Engineer: The target is ThiS, a thiamine biosynthesis protein from Polyangiaceae, and the binder is a nanobody, numbered sequentially along its chain.
Target: MVVIELYGVARLRAGHDHVEVEASSLGEAIQALGARCPALSPHVVEGPRLSPSYLVAVNGRHLTADPDTPLAEGDVVVLLSADAGG
Starting nanobody: EVQLVESGGGLVQPGGSLRLSCTTSTSLSSINRVGWYRQAPGKQRELVASIIDTGSTHYADSMKGRFTISRDNARNTVFLEMNNLTTEDTAVYYCNADTLRGEQLLGMYWGQGTQVTVSS

Modelled complex:
Amino acid sequence: MVVIELYGVARLRAGHDHVEVEASSLGEAIQALGARCPALSPHVVEGPRLSPSYLVAVNGRHLTADPDTPLAEGDVVVLLSADAGG
Amino acid sequence: EVQLVESGGGLVQPGGSLRLSCTTSTSLSSINRVGWYRQAPGKQRELVASIIDTGSTHYADSMKGRFTISRDNARNTVFLEMNNLTTEDTAVYYCNADTLRGEQLLGMYWGQGTQVTVSS
């Protein structure tokens, strides 16, 4: 299982502070998140992709939005907003 | 910026227990996520446990039932209680913290690590 931690608007829309899903890639995790929490579509997630204003940090590492990013059992995915463009 | 100081590591016999501490330089109530990670020689750093601002916790599957993460806001400290230790738990343990404004990451911080050695 991979855990996805939610904050701010995503937490409010989802009604959960975290969600556990089975996934081996970020795209699989995001698709599973959207299936579990339909209120996140389309503003936060759509299918296997994050909305352009969102990205993740995986296990306290670099930020990414690439759906092909590999995930392993026990990974923690922190859902974050990108900086507001302005 | 946030500084993190781990302590409580050391040498322990198999089956023994340790409690690690991660003390934060800023108010813990302003930190959204604290995680404990470990890295054994020749292995990648892996999650052990995490606790977020709501008090919700998560544990890696292999640590469930043996390890407990908790936070004490009055002492600006996050604890990792480790029980029934085996030689496979030997590693450097790191504390990690994220600060956010809403969903926007403000900072990600790491401690220097504390060594845990399990041997007879």
Where is the site?

Analyst: It covers target strand residues such as V3, E5, V78 and L80, the helical turn from V9 to R11, and loops carrying Y7, D17 and G60. The structures and binding effects discussed here are computed, so they are plausible estimates rather than measurements.

Engineer: Take D98M/E103M, in CDR3. D98 has no steady contact. E103 lies against target Y7, G8, V9, Y54 and S81, hydrogen bonding to Y54 and the backbone of V9, A10 and S81. Does this undermine the starting design?

Analyst: No, it builds on it, with a large predicted gain, so both swaps stay. M98 rests on target V78 and L80. M103 contacts G8, A10, Y54, L79 and L80 and keeps the backbone bond to S81. Methionines probably suit this greasy surface better than acids, though the credit can't be split.

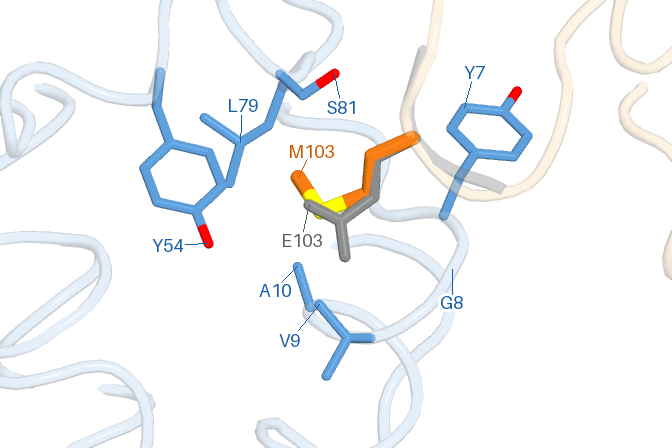
E103M near target G8, A10, Y54 and L79, with the old side chain gray, the new one orange and target residues blue. Each close-up shows one of several predicted models, with close polar atoms joined by dashes; the text goes by what most predictions agree on, which may be fewer bonds.

Engineer: In CDR2, H58 rests on target V3. Would H58Y be a step backward?

Analyst: No, a predicted step forward, and it joins the best design so far. Y58 covers target V3, E5 and H18 and hydrogen bonds to E5. The longer side chain seems to add both surface and a partner for that acid.

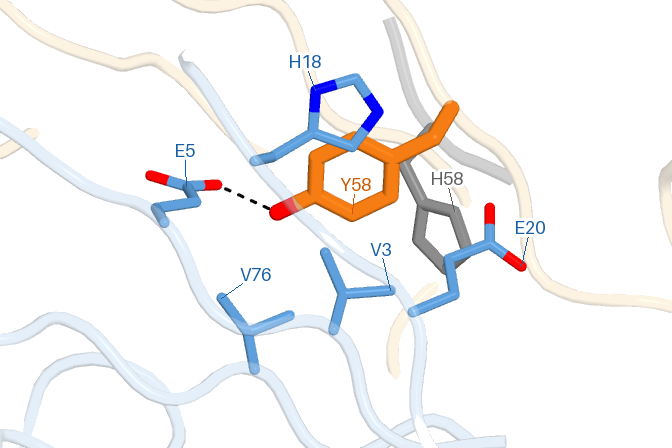
H58Y with target V3, E5 and H18.

Engineer: Also in CDR2, D53 forms a salt bridge with target R11, and S56 hydrogen bonds to target D17. Is D53E/S56F a stronger or a weaker candidate?

Analyst: Weaker, the prediction says. E53 keeps the bridge, but F56 trades the D17 bond for contact with target V3 and H18, and the binder's Y58 leaves E5. The lost polar contacts may outweigh the new packing, though either swap could be responsible.

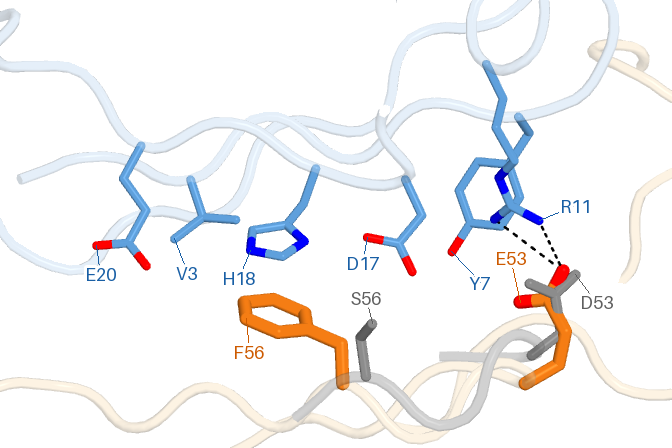
D53E/S56F with target V3, R11, D17 and H18.

Engineer: M103 sits among target G8, A10, Y54, L79 and L80. Would the binder do better or worse after M103D?

Analyst: Far worse, by prediction. D103 hydrogen bonds to target Y54, S81 and the A10 backbone, but no longer reaches L79 or L80, and the binder's I52 and Y58 slip off E5. Those bonds probably can't repay the cost of taking a charge out of water while giving up hydrophobic contact.

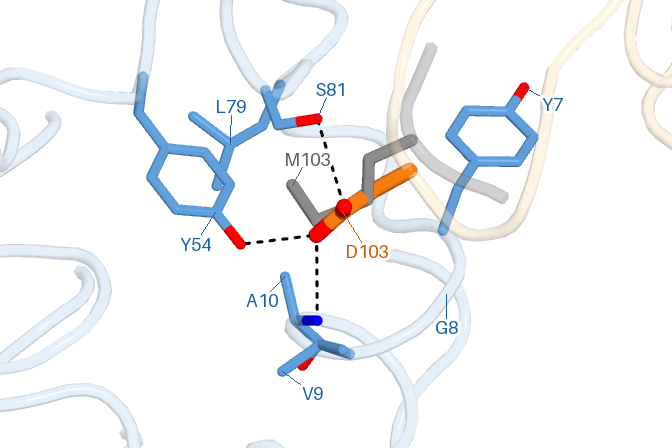
M103D with target G8, A10, Y54, L79 and S81.

Engineer: G102 in CDR3 only grazes target Y7 and G8. Would G102S bind less well than the best design so far?

Analyst: Yes, it is predicted to bind less well. Serine brushes the same residues and V9, so the contacts don't explain it. The loop may need a backbone shape that glycine adopts most easily.

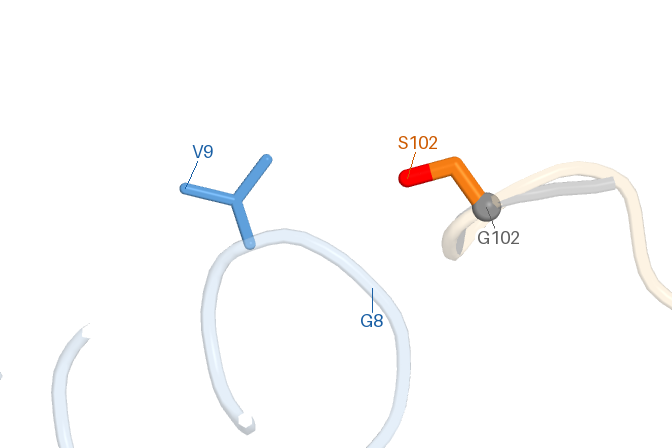
G102S beside target G8 and V9.

Engineer: M108, late in CDR3, lies across target G60, R61 and L63. Would M108V strengthen the grip?

Analyst: No, it weakens the modelled grip. Valine just skims G60, and the binder's W110 loses its hydrogen bond to the G60 backbone. A short, branched side chain apparently can't span this patch.

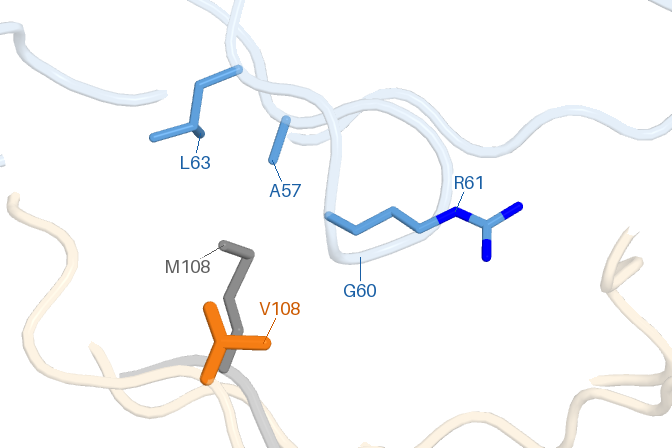
M108V with target G60, R61 and L63.

Engineer: Y58 covers target V3, E5 and H18 and bonds to E5. Does Y58F undermine what the design does well?

Analyst: Yes, predicted binding falls. Phenylalanine touches the same residues but cannot make the hydrogen bond. Since only the hydroxyl is removed, this is good evidence that the bond to E5 contributes.

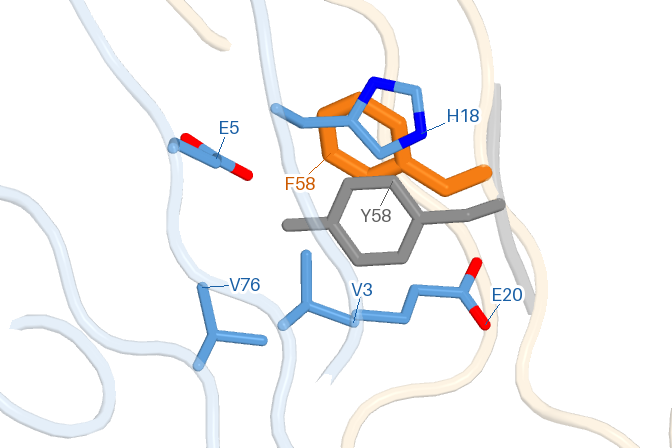
Y58F with target V3, E5 and H18.

Engineer: D53 pairs with target R11, while Q104 in CDR3 lightly brushes target S81 and A84. Would D53V/Q104N be a step backward?

Analyst: Yes, a large one in the prediction. N104 gains a hydrogen bond to S81, but V53 has no lasting partner. The binder's N32, I52 and T54 also lose contacts with target Y7, E5 and D17, respectively. Losing the salt bridge plausibly loosens CDR2, although the swaps aren't separated.

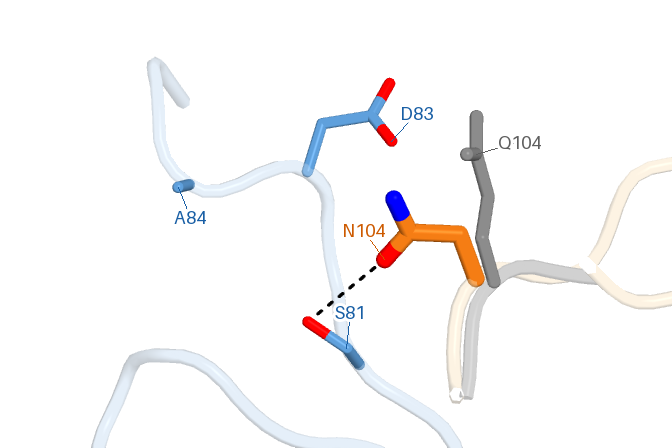
Q104N with target S81, D83 and A84.

Engineer: N32 in CDR1 leans on target Y7, and D53 has its bridge to R11. Is N32R/D53E a stronger or a weaker candidate?

Analyst: Much weaker, it seems from the prediction. E53 keeps the bridge and R32 still touches Y7, but its positive charge sits near target R11. The binder's I52 and Y58 come off E5. Repulsion may contribute, as may the longer acid, since Y58 leaves E5 in both variants containing E53.

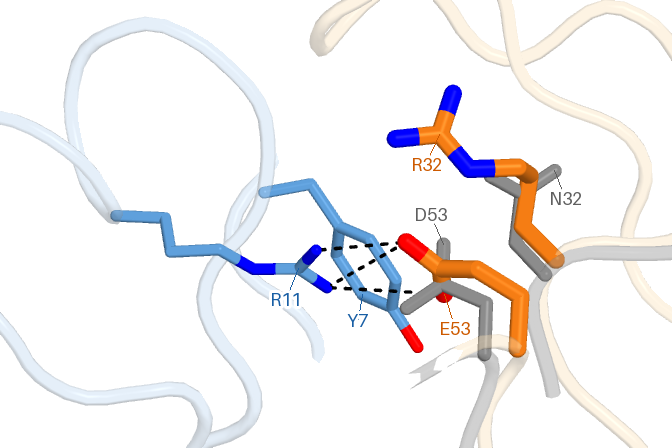
N32R/D53E with target Y7 and R11.

Engineer: L100 in CDR3 nestles against target Y7 and L80. Would binding be better or worse after L100W?

Analyst: It is expected to be far worse. The variant has no reliably predicted placement, so there are no new contacts to interpret. Tryptophan may simply be too bulky for the space leucine fills.

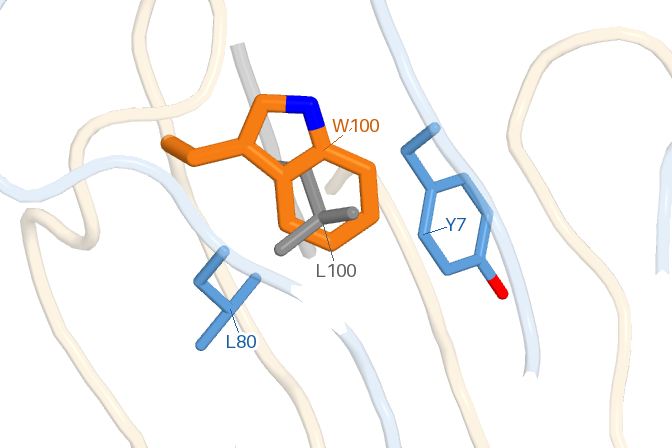
L100W with target Y7 and L80.

Engineer: D53 pairs with target R11, and L105 in CDR3 lies on target L63 and L80. Would D53Y/L105Q bind less well?

Analyst: Yes, far less well by prediction, and how it would sit on the target is uncertain. It removes the acid facing R11 and puts a polar amide in place of a leucine that met other leucines. Either could be costly.

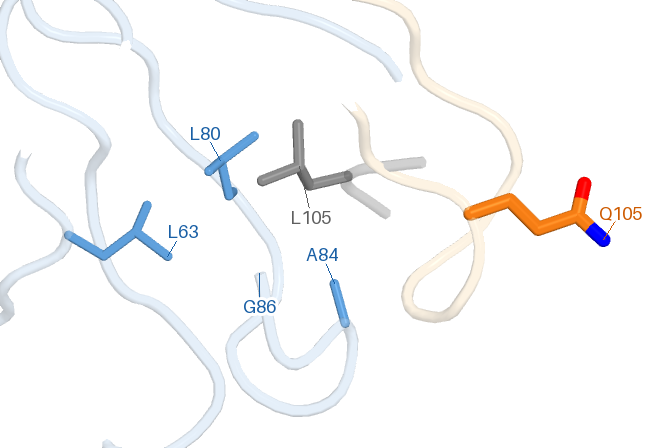
L105Q, laid onto the earlier design's pose, with target L63 and L80.

Engineer: Back to G102, with its faint contact to target Y7 and G8. Would G102A strengthen the grip?

Analyst: No, the predicted grip is much weaker, and no trustworthy pose emerges. Alanine is smaller than serine yet fares worse, so bulk alone doesn't explain it. Both results fit a loop that depends on glycine's backbone freedom.

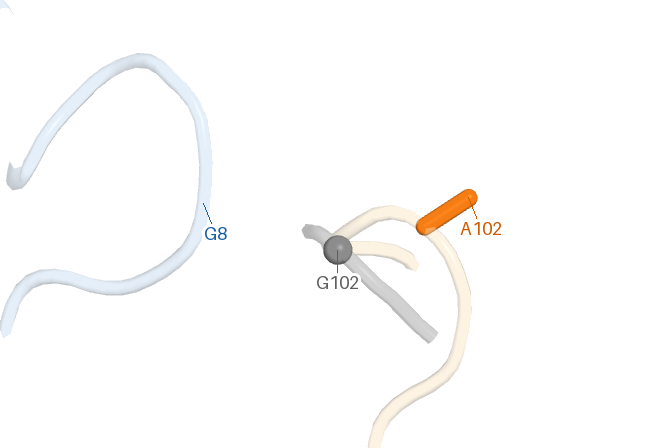
G102A, laid onto the earlier design's pose, beside target G8.

Engineer: S56 hydrogen bonds to target D17. Does S56P undermine the best design so far?

Analyst: Yes, heavily, in the prediction. Proline touches target H18 but has no donor for D17. The binder's Y58 and W110 lose their bonds to E5 and G60, and L105 leaves L63. Its rigid ring may reshape CDR2 and shift the whole binder.

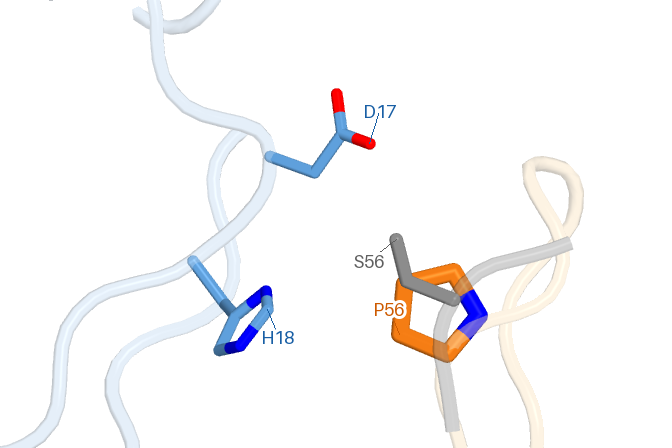
S56P with target D17 and H18.

Engineer: Y58 contacts target V3, E5 and H18, and L105 contacts target L63 and L80. Would Y58W/L105F be a step backward?

Analyst: Yes, predicted binding worsens greatly. W58 rests on target V3 and V76, giving up E5 and H18, while F105 keeps only L80. The bigger rings seem to fit less well, though their shares of the loss are unknown.

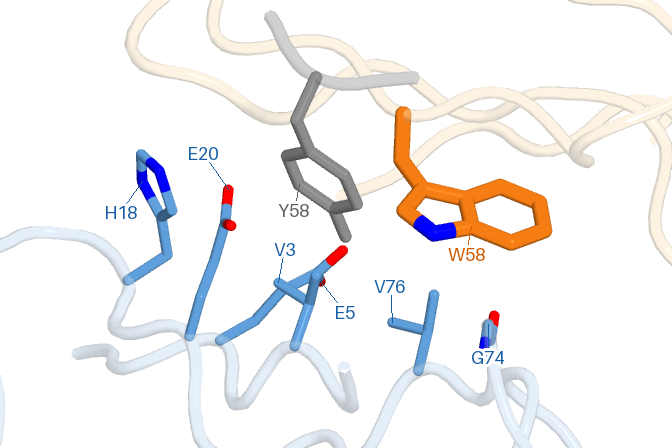
Y58W with target V3, E5, H18 and V76.

Engineer: I52 in CDR2 presses on target E5. Is I52L a stronger or a weaker candidate?

Analyst: Stronger, as predicted, so it becomes the best design so far. L52 keeps E5 and also reaches target D17 and H18. Leucine is the same size but branches farther from the backbone, which probably matches this surface better.

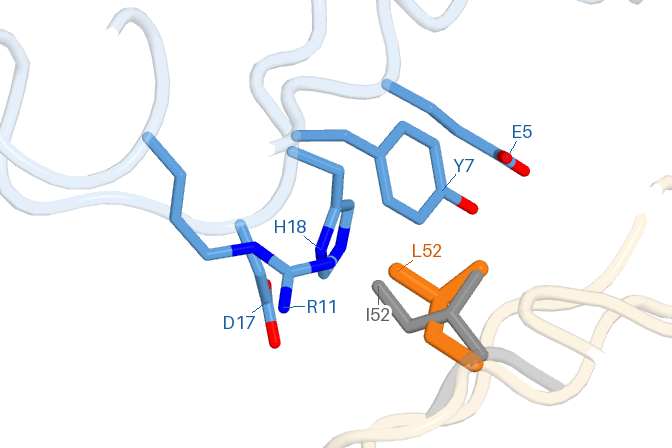
I52L with target E5, D17 and H18.

Engineer: In that design, Y58 still covers target V3, E5 and H18, and L105 still meets L63 and L80. Better or worse after Y58M/L105Y?

Analyst: Far worse, the prediction indicates. M58 touches the same residues without the E5 bond, and Y105 holds only L80. The binder's Y37 also loses a hydrogen bond to target N59. This resembles the earlier losses of the hydroxyl and of L63 contact, but neither swap is isolated.

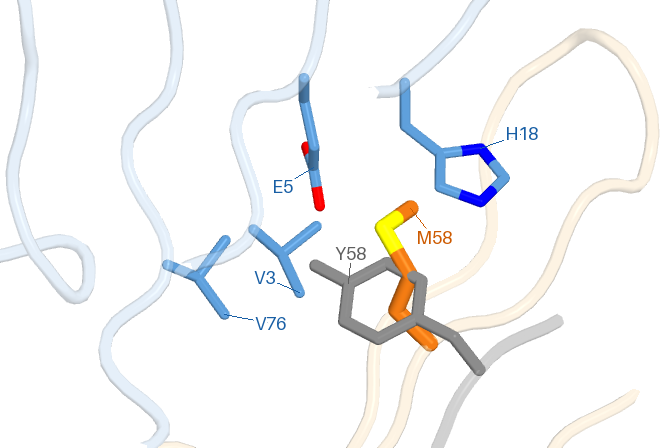
Y58M with target V3, E5 and H18.

Engineer: Which design is best overall?

Analyst: The one carrying I52L/H58Y/D98M/E103M. It is predicted to bind far better than the start, with a confidently modelled interface.
Final nanobody: EVQLVESGGGLVQPGGSLRLSCTTSTSLSSINRVGWYRQAPGKQRELVASILDTGSTYYADSMKGRFTISRDNARNTVFLEMNNLTTEDTAVYYCNAMTLRGMQLLGMYWGQGTQVTVSS

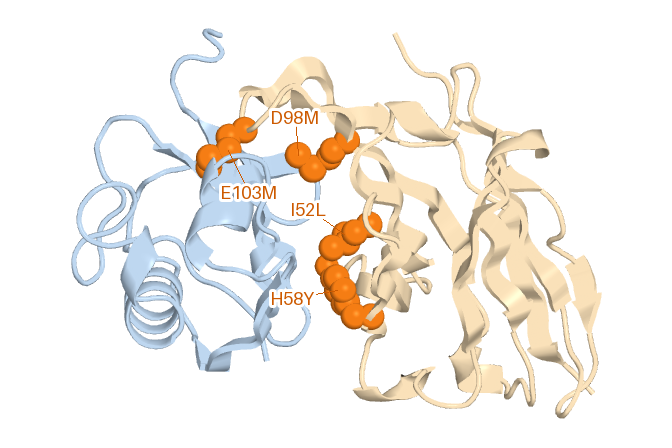
The final complex, with the target pale blue, the binder pale orange and the changed side chains as orange spheres.

Engineer: So what does this target want from a binder?

Analyst: The predictions favor a hydrophobic CDR3 over target V78, L79, L80 and L63. That means flexible methionines at binder positions 98 and 103 and leucines at 100 and 105, along with a methionine at 108 long enough to cross target G60, R61 and L63. Glycine is preferred at 102, despite its slight contact.

On the polar side, they favor binder Y58 with its hydroxyl on target E5, which also forms a salt bridge with binder R33, and L52 fitted against E5, D17 and H18. Binder T54 and S56 offer hydroxyls to target D17, and D53 offers a short acid to R11. The evidence for D53 and L105 is less direct, since neither changes alone.

They disfavor aspartate at 103, tryptophan at 100, valine at 108, proline at 56 and serine or alanine at 102. Rings at 105 and a positive charge near target R11 also look risky, though these appear only alongside other swaps.